# Side-chain replacements in a minibinder against a DnaB-like N-terminal domain protein

The target was a DNA helicase DnaB-like N-terminal domain-containing protein from Paraburkholderia.

Target sequence: MIRFEDDARTRGEQLVLRSILLGYPLAQFDWRSLRAKDFAHDLHGRIFQHACELLNAHVAPDPAAMLASIRNEDCGCGMRDIAEYLAWLVGSDPYFSKDRIEALAAFLDALCNQREAEVQTEAKRRGK

Starting binder sequence: SRKEIRKLIKIYKKLIKIYEEIKKELLEMEEKEGGEEREEIEKKLDKVRRIITILKIKLFLAEEDLQ

Co-folded model of the target and the binder:
Amino acid sequence: MIRFEDDARTRGEQLVLRSILLGYPLAQFDWRSLRAKDFAHDLHGRIFQHACELLNAHVAPDPAAMLASIRNEDCGCGMRDIAEYLAWLVGSDPYFSKDRIEALAAFLDALCNQREAEVQTEAKRRGK
Amino acid sequence: SRKEIRKLIKIYKKLIKIYEEIKKELLEMEEKEGGEEREEIEKKLDKVRRIITILKIKLFLAEEDLQ
């Protein structure tokens, strides 16, 4: 089973992915401003990227569509592990509360700040 | 083994259908209710959404095992 250390960044990323998989709360934030590289964990970024690709194609990112999309990228060696991880994401948190929505918003704000810092760094590098 | 997998696939599809109907009923009730009743319906919807999502993942894995 895929397992990460339990820290605030990892929990925030897991909450974003859980919200996408359950269809919660997409209307409360513009998650389209996120990028795969904004995620600290490569796997989380890949899952997010596949969800974005499905939505851009006007396909709901439900579990079957998500797993089929991920399989096209991976050769299947980790497909069962990925599927079990998605099931764990959905089933490990017994409720979705207002406090978690506020935490999600704070997490997204932190990611936007990270992106702004990256833009400033890149602008300085190009200005050379 | 394949016969058992086909049996599981049929069960998962039936369960998904049942829970999708429950979800539809809960959504209709949510539109009519306010206050504390609506919040209780939203908690049930969260549970039903999680069940459907897990069942769909289990169905995907069972179909993979059939290949």

All structures and effects described here were computed predictions, and none was measured.

## The binder's tail and the edges of the interface

In step 1, Gln67Ser left predicted binding essentially unchanged. Neither side chain formed a lasting contact with the target from this position in the binder's terminal loop. The starting design remained the parent sequence, the best so far and the basis for the next replacement.

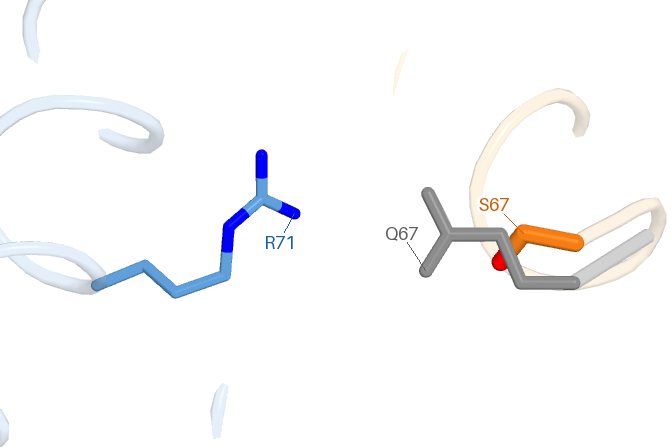
Binder Gln67Ser near target Arg71, with the old side chain in gray, the new one in orange and target residues in blue. Throughout, dashed lines are the polar contacts of just the one model drawn; the discussion ignores those that don't recur across predictions.

Step 2, Arg49Val, had a negative predicted effect and was dropped. Arg49, on the binder's second helix, had rested against target Tyr24, whereas the variant could not be placed reliably on the target. Valine's short, branched side chain may have suited the helix poorly, but there were no dependable contacts to confirm this.

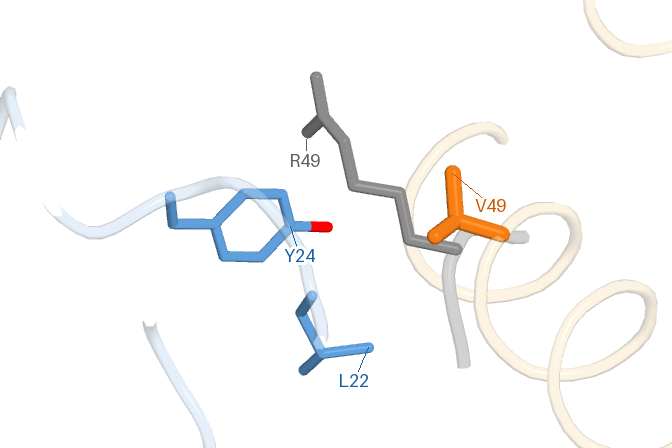
Binder Arg49Val with target Leu22 and Tyr24.

Phe60Tyr, in step 3, scored about level with the parent sequence and was not kept. The binder's phenylalanine had lain against target Leu67 and Met79, and tyrosine retained only Leu67. The added hydroxyl apparently offered no advantage on this nonpolar patch.

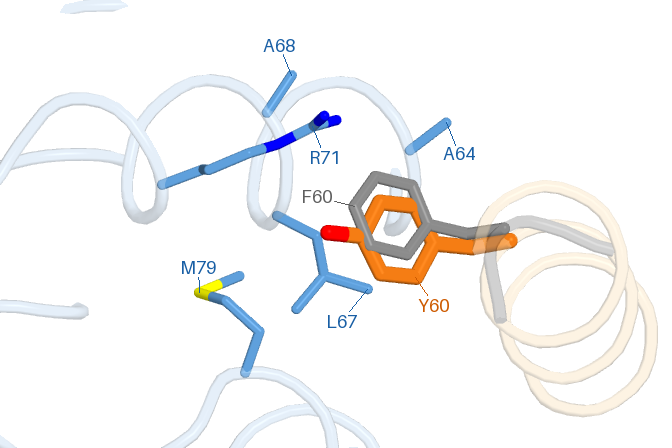
Binder Phe60Tyr with target Leu67, Arg71 and Met79.

## The target's Asp93–Phe96 loop and Ala83 surface

With Asp46Tyr + Arg50Gln in step 4, the modelled interaction became much stronger. Binder Asp46 had contacted only target Tyr24, while tyrosine reached Leu22, Pro94, Tyr95 and Phe96, a surface well suited to an aromatic ring. Binder Arg50 had sat close to the like charge of target Arg18. Glutamine removed that pairing, stayed against target Leu22 and Val90, and hydrogen-bonded to the backbone of Val90 and Asp93.

The gain came despite the loss of the salt bridge between binder Lys56 and target Asp62. Neither replacement was tried alone, so the credit belonged to the pair, which became part of the parent sequence.

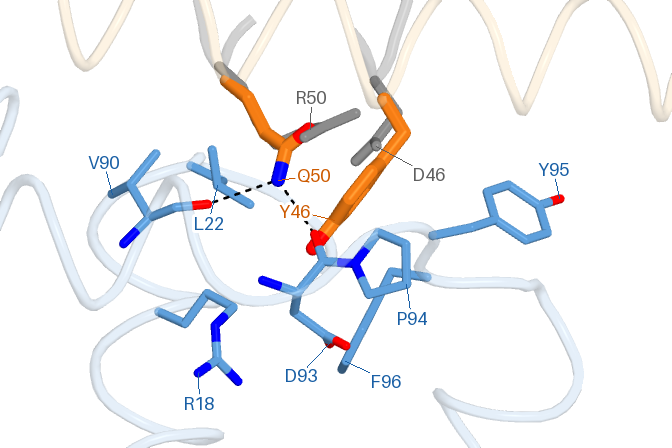
Binder Asp46Tyr + Arg50Gln with target Arg18, Leu22, Val90 and Asp93 through Phe96.

In step 5, Ile57Val came out behind in the prediction and was set aside. Valine retained target Pro63, Ala83 and Ala87 but no longer reached Leu86, and binder Ile54 lost contact with target Val90. The Lys56 salt bridge returned, but thinner nonpolar packing probably mattered more in this parent sequence.

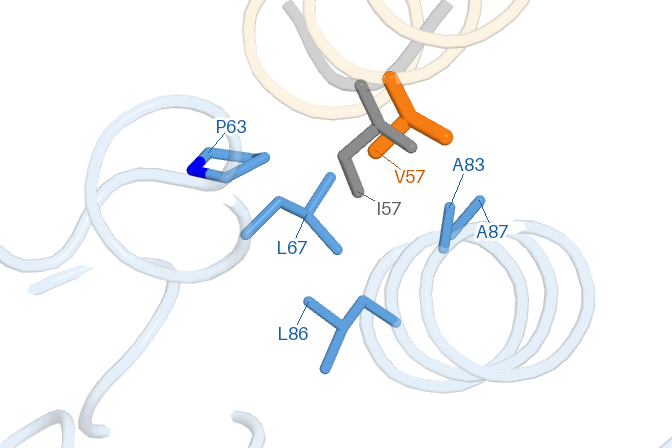
Binder Ile57Val with target Pro63, Ala83, Leu86 and Ala87.

Predicted binding was weaker for Lys43Tyr + Leu61Val in step 6, and the pair was discarded. Binder position 43 met target Tyr95 with either side chain. At binder position 61, valine only grazed target Arg80 and Ala83, which leucine had covered. The shorter reach was a plausible cause, although it was not isolated.

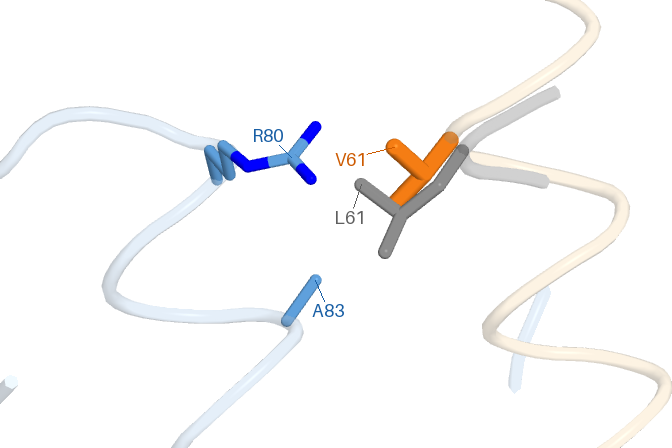
Binder Leu61Val with target Arg80 and Ala83.

Step 7, Leu61Tyr, scored far below the parent sequence and was not retained. Tyrosine kept target Arg80 but lost Ala83, suggesting that the ring fitted poorly where an aliphatic side chain had sat. New hydrogen bonds from binder Arg49 and Thr53 to the target backbone, at Leu22 and Leu21 respectively, did not compensate.

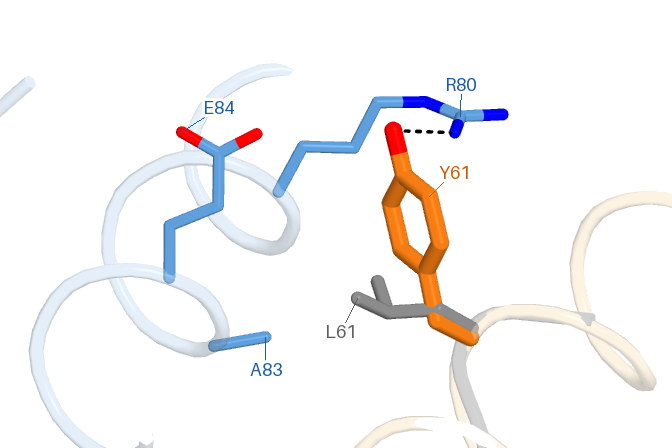
Binder Leu61Tyr with target Arg80, Ala83 and Glu84.

The predicted effect of Lys43Ala + Tyr46Gln + Glu64Met in step 8 was strongly negative. Binder Ala43 lost target Tyr95, and Gln46 gave up the tyrosine's whole patch, merely brushing target Tyr24. Binder Met64 exchanged a salt bridge to target Arg71 for packing against Met79 and Arg80. Binder Gln50 also lost its hydrogen bond to target Asp93, although the Lys56 salt bridge reappeared. Removing the ring probably contributed, but the costs could not be separated, and the parent sequence stood.

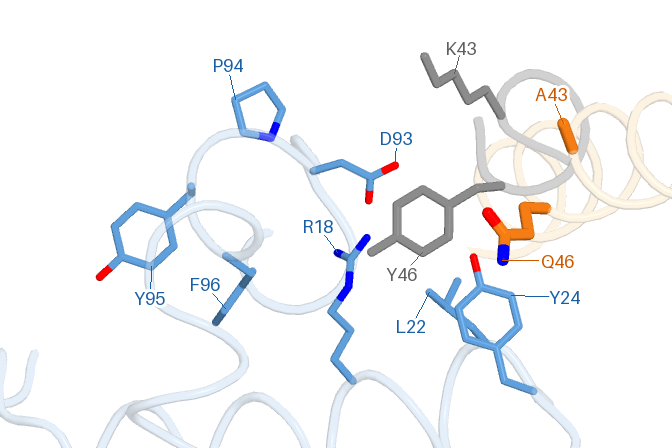
Binder Tyr46Gln + Lys43Ala with target Leu22, Tyr24, Pro94, Tyr95 and Phe96.

## The flanks near target Tyr24, Arg80 and Tyr95

Arg49Lys, in step 9, made no appreciable difference to the prediction and was not adopted. In this parent sequence, binder Arg49 only skimmed target Leu22, Gly23 and Tyr24. Lysine preserved the charge and settled against Tyr24, a contact that seemed to add little.

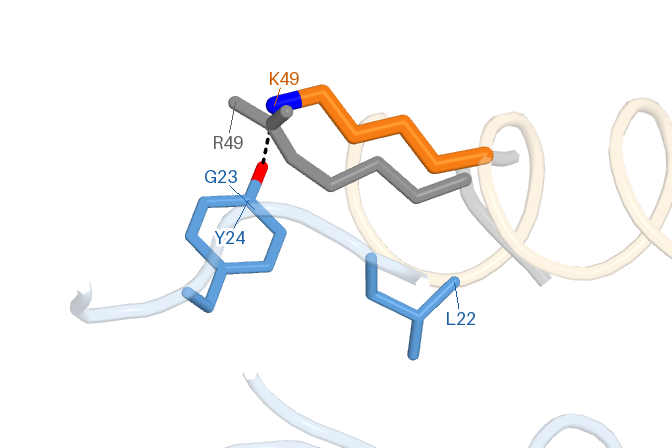
Binder Arg49Lys with target Leu22, Gly23 and Tyr24.

In step 10, Arg49Lys + Phe60Trp + Leu61Ile came out ahead in the prediction and was carried forward. Binder Lys49 made only glancing contact with target Leu22. The larger ring of binder Trp60 kept target Leu67 and Met79 and extended to Ala83, while binder Ile61 held Ala83 but released Arg80. Since Arg49Lys alone had been neutral, the gain probably arose at position 60, position 61 or both.

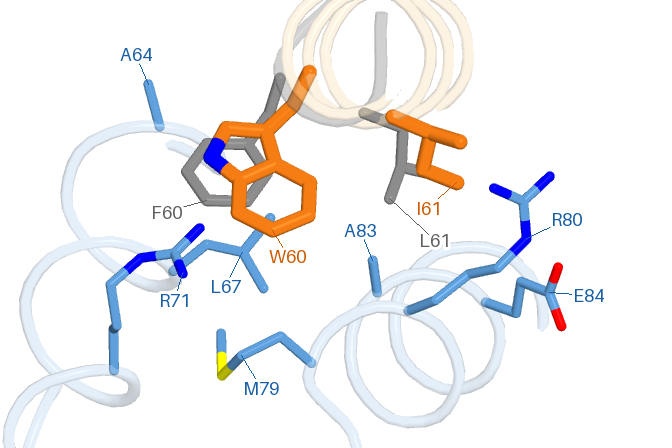
Binder Phe60Trp + Leu61Ile with target Leu67, Met79, Arg80 and Ala83.

The modelled interaction became much weaker with Ile54Ala + Glu64Gln + Asp65Ser in step 11, and the set was dropped. Binder Ala54 no longer reached target Val90. Binder Gln64 made a hydrogen bond to target Arg71 in place of a salt bridge, and Ser65 scarcely met target Arg80, the former partner of Asp65. Lost charge pairing and lost packing could each have contributed.

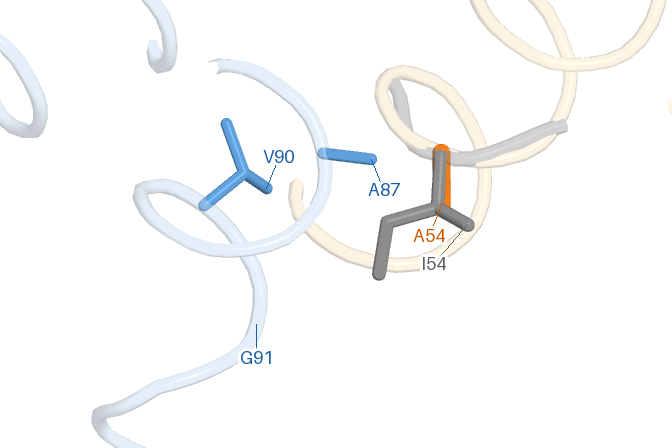
Binder Ile54Ala with target Ala87, Val90 and Gly91.

Lys43Trp, in step 12, scored below the parent sequence and was not kept. Both side chains lay against target Tyr95, and binder Tyr46 even gained a backbone hydrogen bond to target Tyr24. The contacts did not explain the decline.

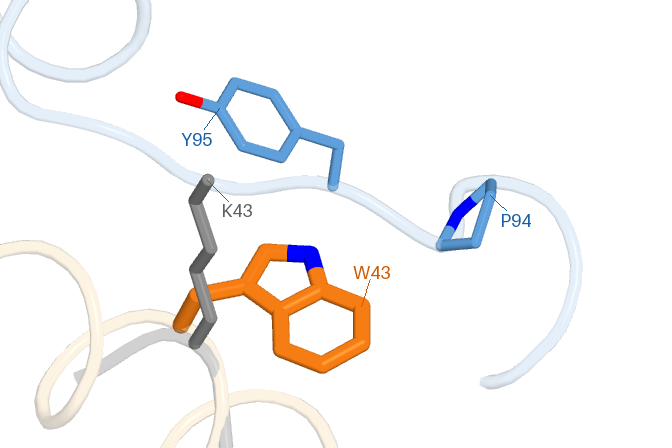
Binder Lys43Trp with target Pro94 and Tyr95.

## The middle of the interface and its surroundings

For Thr53Phe in step 13, predicted binding was stronger, and the replacement entered the parent sequence. Binder Thr53 had touched target Pro63 and Val90. Phenylalanine kept these and added Leu21, Asp62 and Leu86, apparently filling a largely nonpolar space that threonine had left open. Binder Lys56 regained its salt bridge to target Asp62, while binder Ile54 lost target Val90.

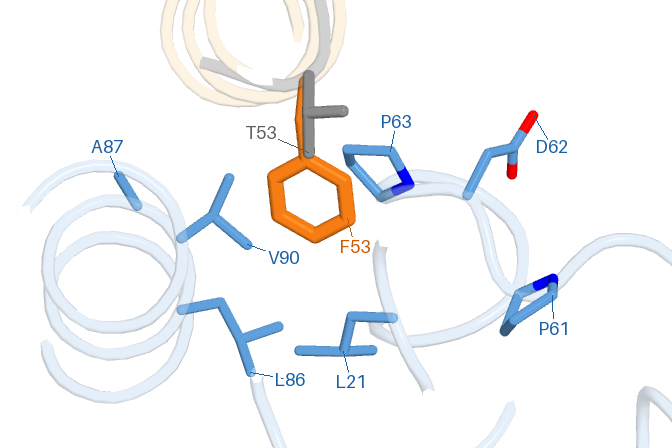
Binder Thr53Phe with target Leu21, Asp62, Pro63, Leu86 and Val90.

Step 14, Phe53Asp, fell far behind in the prediction and was discarded. Aspartate retained only target Pro63. Binder Gln50 lost its packing against target Val90, though binder Ile54 picked up target Gly91. A small, charged side chain was probably ill suited to nonpolar surroundings close to the target's acidic Asp62.

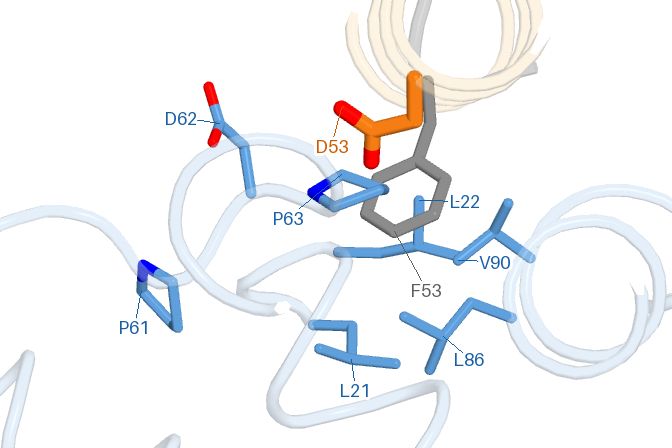
Binder Phe53Asp with target Leu21, Asp62, Pro63, Leu86 and Val90.

In step 15, Glu39Lys + Phe53His had a large negative predicted effect and was not adopted. Binder position 39 stayed clear of the target with either residue. Histidine kept target Leu21, Pro63 and Val90 but lost Asp62 and Leu86. Binder Tyr46 also lost target Phe96, while binder Lys49 gained Tyr24. The smaller, more polar ring was the likelier cause, although the charge reversal could not be excluded.

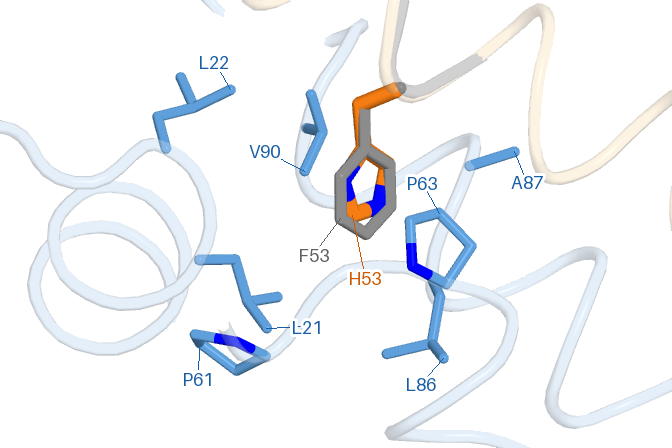
Binder Phe53His with target Leu21, Pro63, Leu86 and Val90.

Ile57Arg + Ile61Leu + Asp65Tyr, in step 16, scored far below the parent sequence and was dropped. No reliable bound arrangement emerged. Arginine introduced a long, charged side chain where binder Ile57 had met target Pro63, Ala83, Leu86 and Ala87, and tyrosine removed the acid that had paired with target Arg80. Either seemed a likelier cause than leucine, which had contacted target Ala83 in earlier designs.

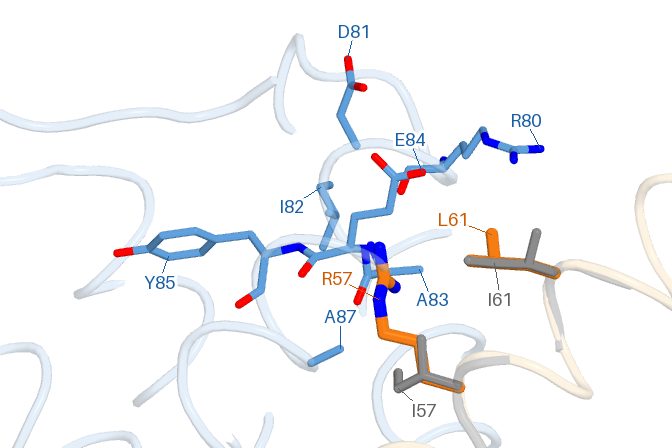
Binder Ile57Arg + Ile61Leu, laid onto the parent's pose, with target Arg80, Ala83, Glu84 and Ala87.

Step 17 repeated Ile57Val, and this time predicted binding hardly changed. As in step 5, valine kept target Pro63, Ala83 and Ala87 and lost Leu86. Binder Phe53 now also covered Leu86, which may have made the longer side chain less necessary. The parent sequence kept isoleucine.

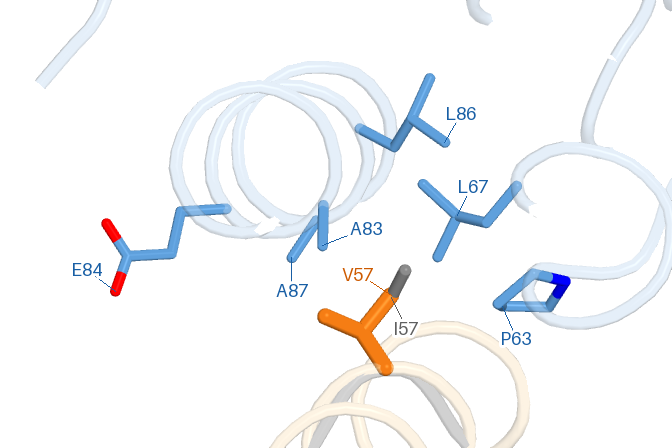
Binder Ile57Val with target Pro63, Ala83, Leu86 and Ala87.

The predicted effect of Lys49Leu in step 18 was neutral, and lysine stayed. It had only brushed target Leu22, whereas leucine lay against target Tyr24, as did binder Glu42 in this variant. Extra contact at this edge again brought no evident benefit.

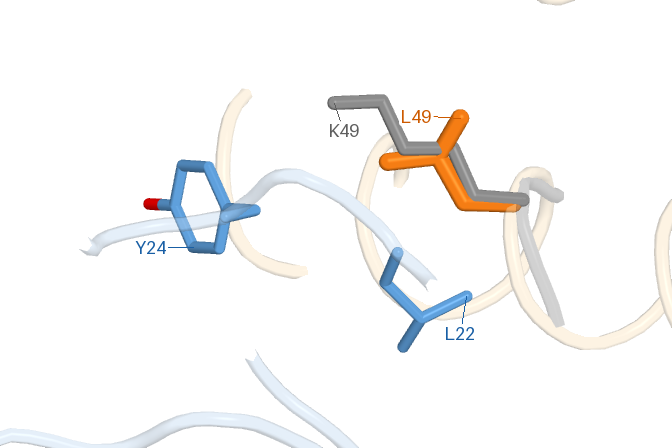
Binder Lys49Leu with target Leu22 and Tyr24.

## The interface as a whole

The best design came from step 13 and carried Asp46Tyr + Arg49Lys + Arg50Gln + Thr53Phe + Phe60Trp + Leu61Ile. Its predicted binding was much stronger than that of the starting design, and its interface was modelled with confidence.

Final binder sequence: SRKEIRKLIKIYKKLIKIYEEIKKELLEMEEKEGGEEREEIEKKLYKVKQIIFILKIKLWIAEEDLQ

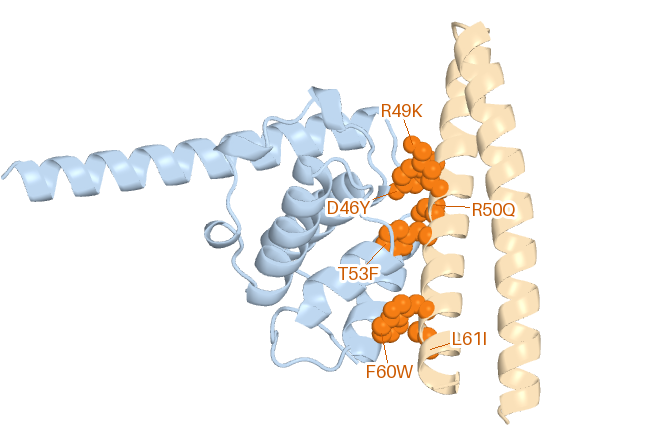
The final complex, with the target in pale blue, the binder in pale orange and side chains that differ from the start as orange spheres.

The predictions favored one helical face with large nonpolar side chains and well-placed polar partners. At one end, they favored binder Tyr46 against target Leu22, Tyr24, Tyr95 and Phe96, together with a neutral Gln50 hydrogen-bonding to the target backbone at Val90 and Asp93. In the middle, they favored binder Phe53 over target Leu21, Pro63, Leu86 and Val90, beside an aliphatic residue at 57, where valine matched isoleucine only in the later parent sequence.

At the other end, the preferred combination placed binder Trp60 and Ile61 around target Ala83. Binder Lys56, Glu64 and Asp65 paired with target Asp62, Arg71 and Arg80, respectively, although none was tested alone. Binder position 49 tolerated arginine, lysine or leucine.

The predictions argued against aspartate at binder position 53, tyrosine at 61, tryptophan at 43 and valine at 49. On the less direct evidence of combined replacements, they also disfavored histidine at 53, arginine at 57, valine at 61, and removal of the ring at 46 or the acids at 64 and 65.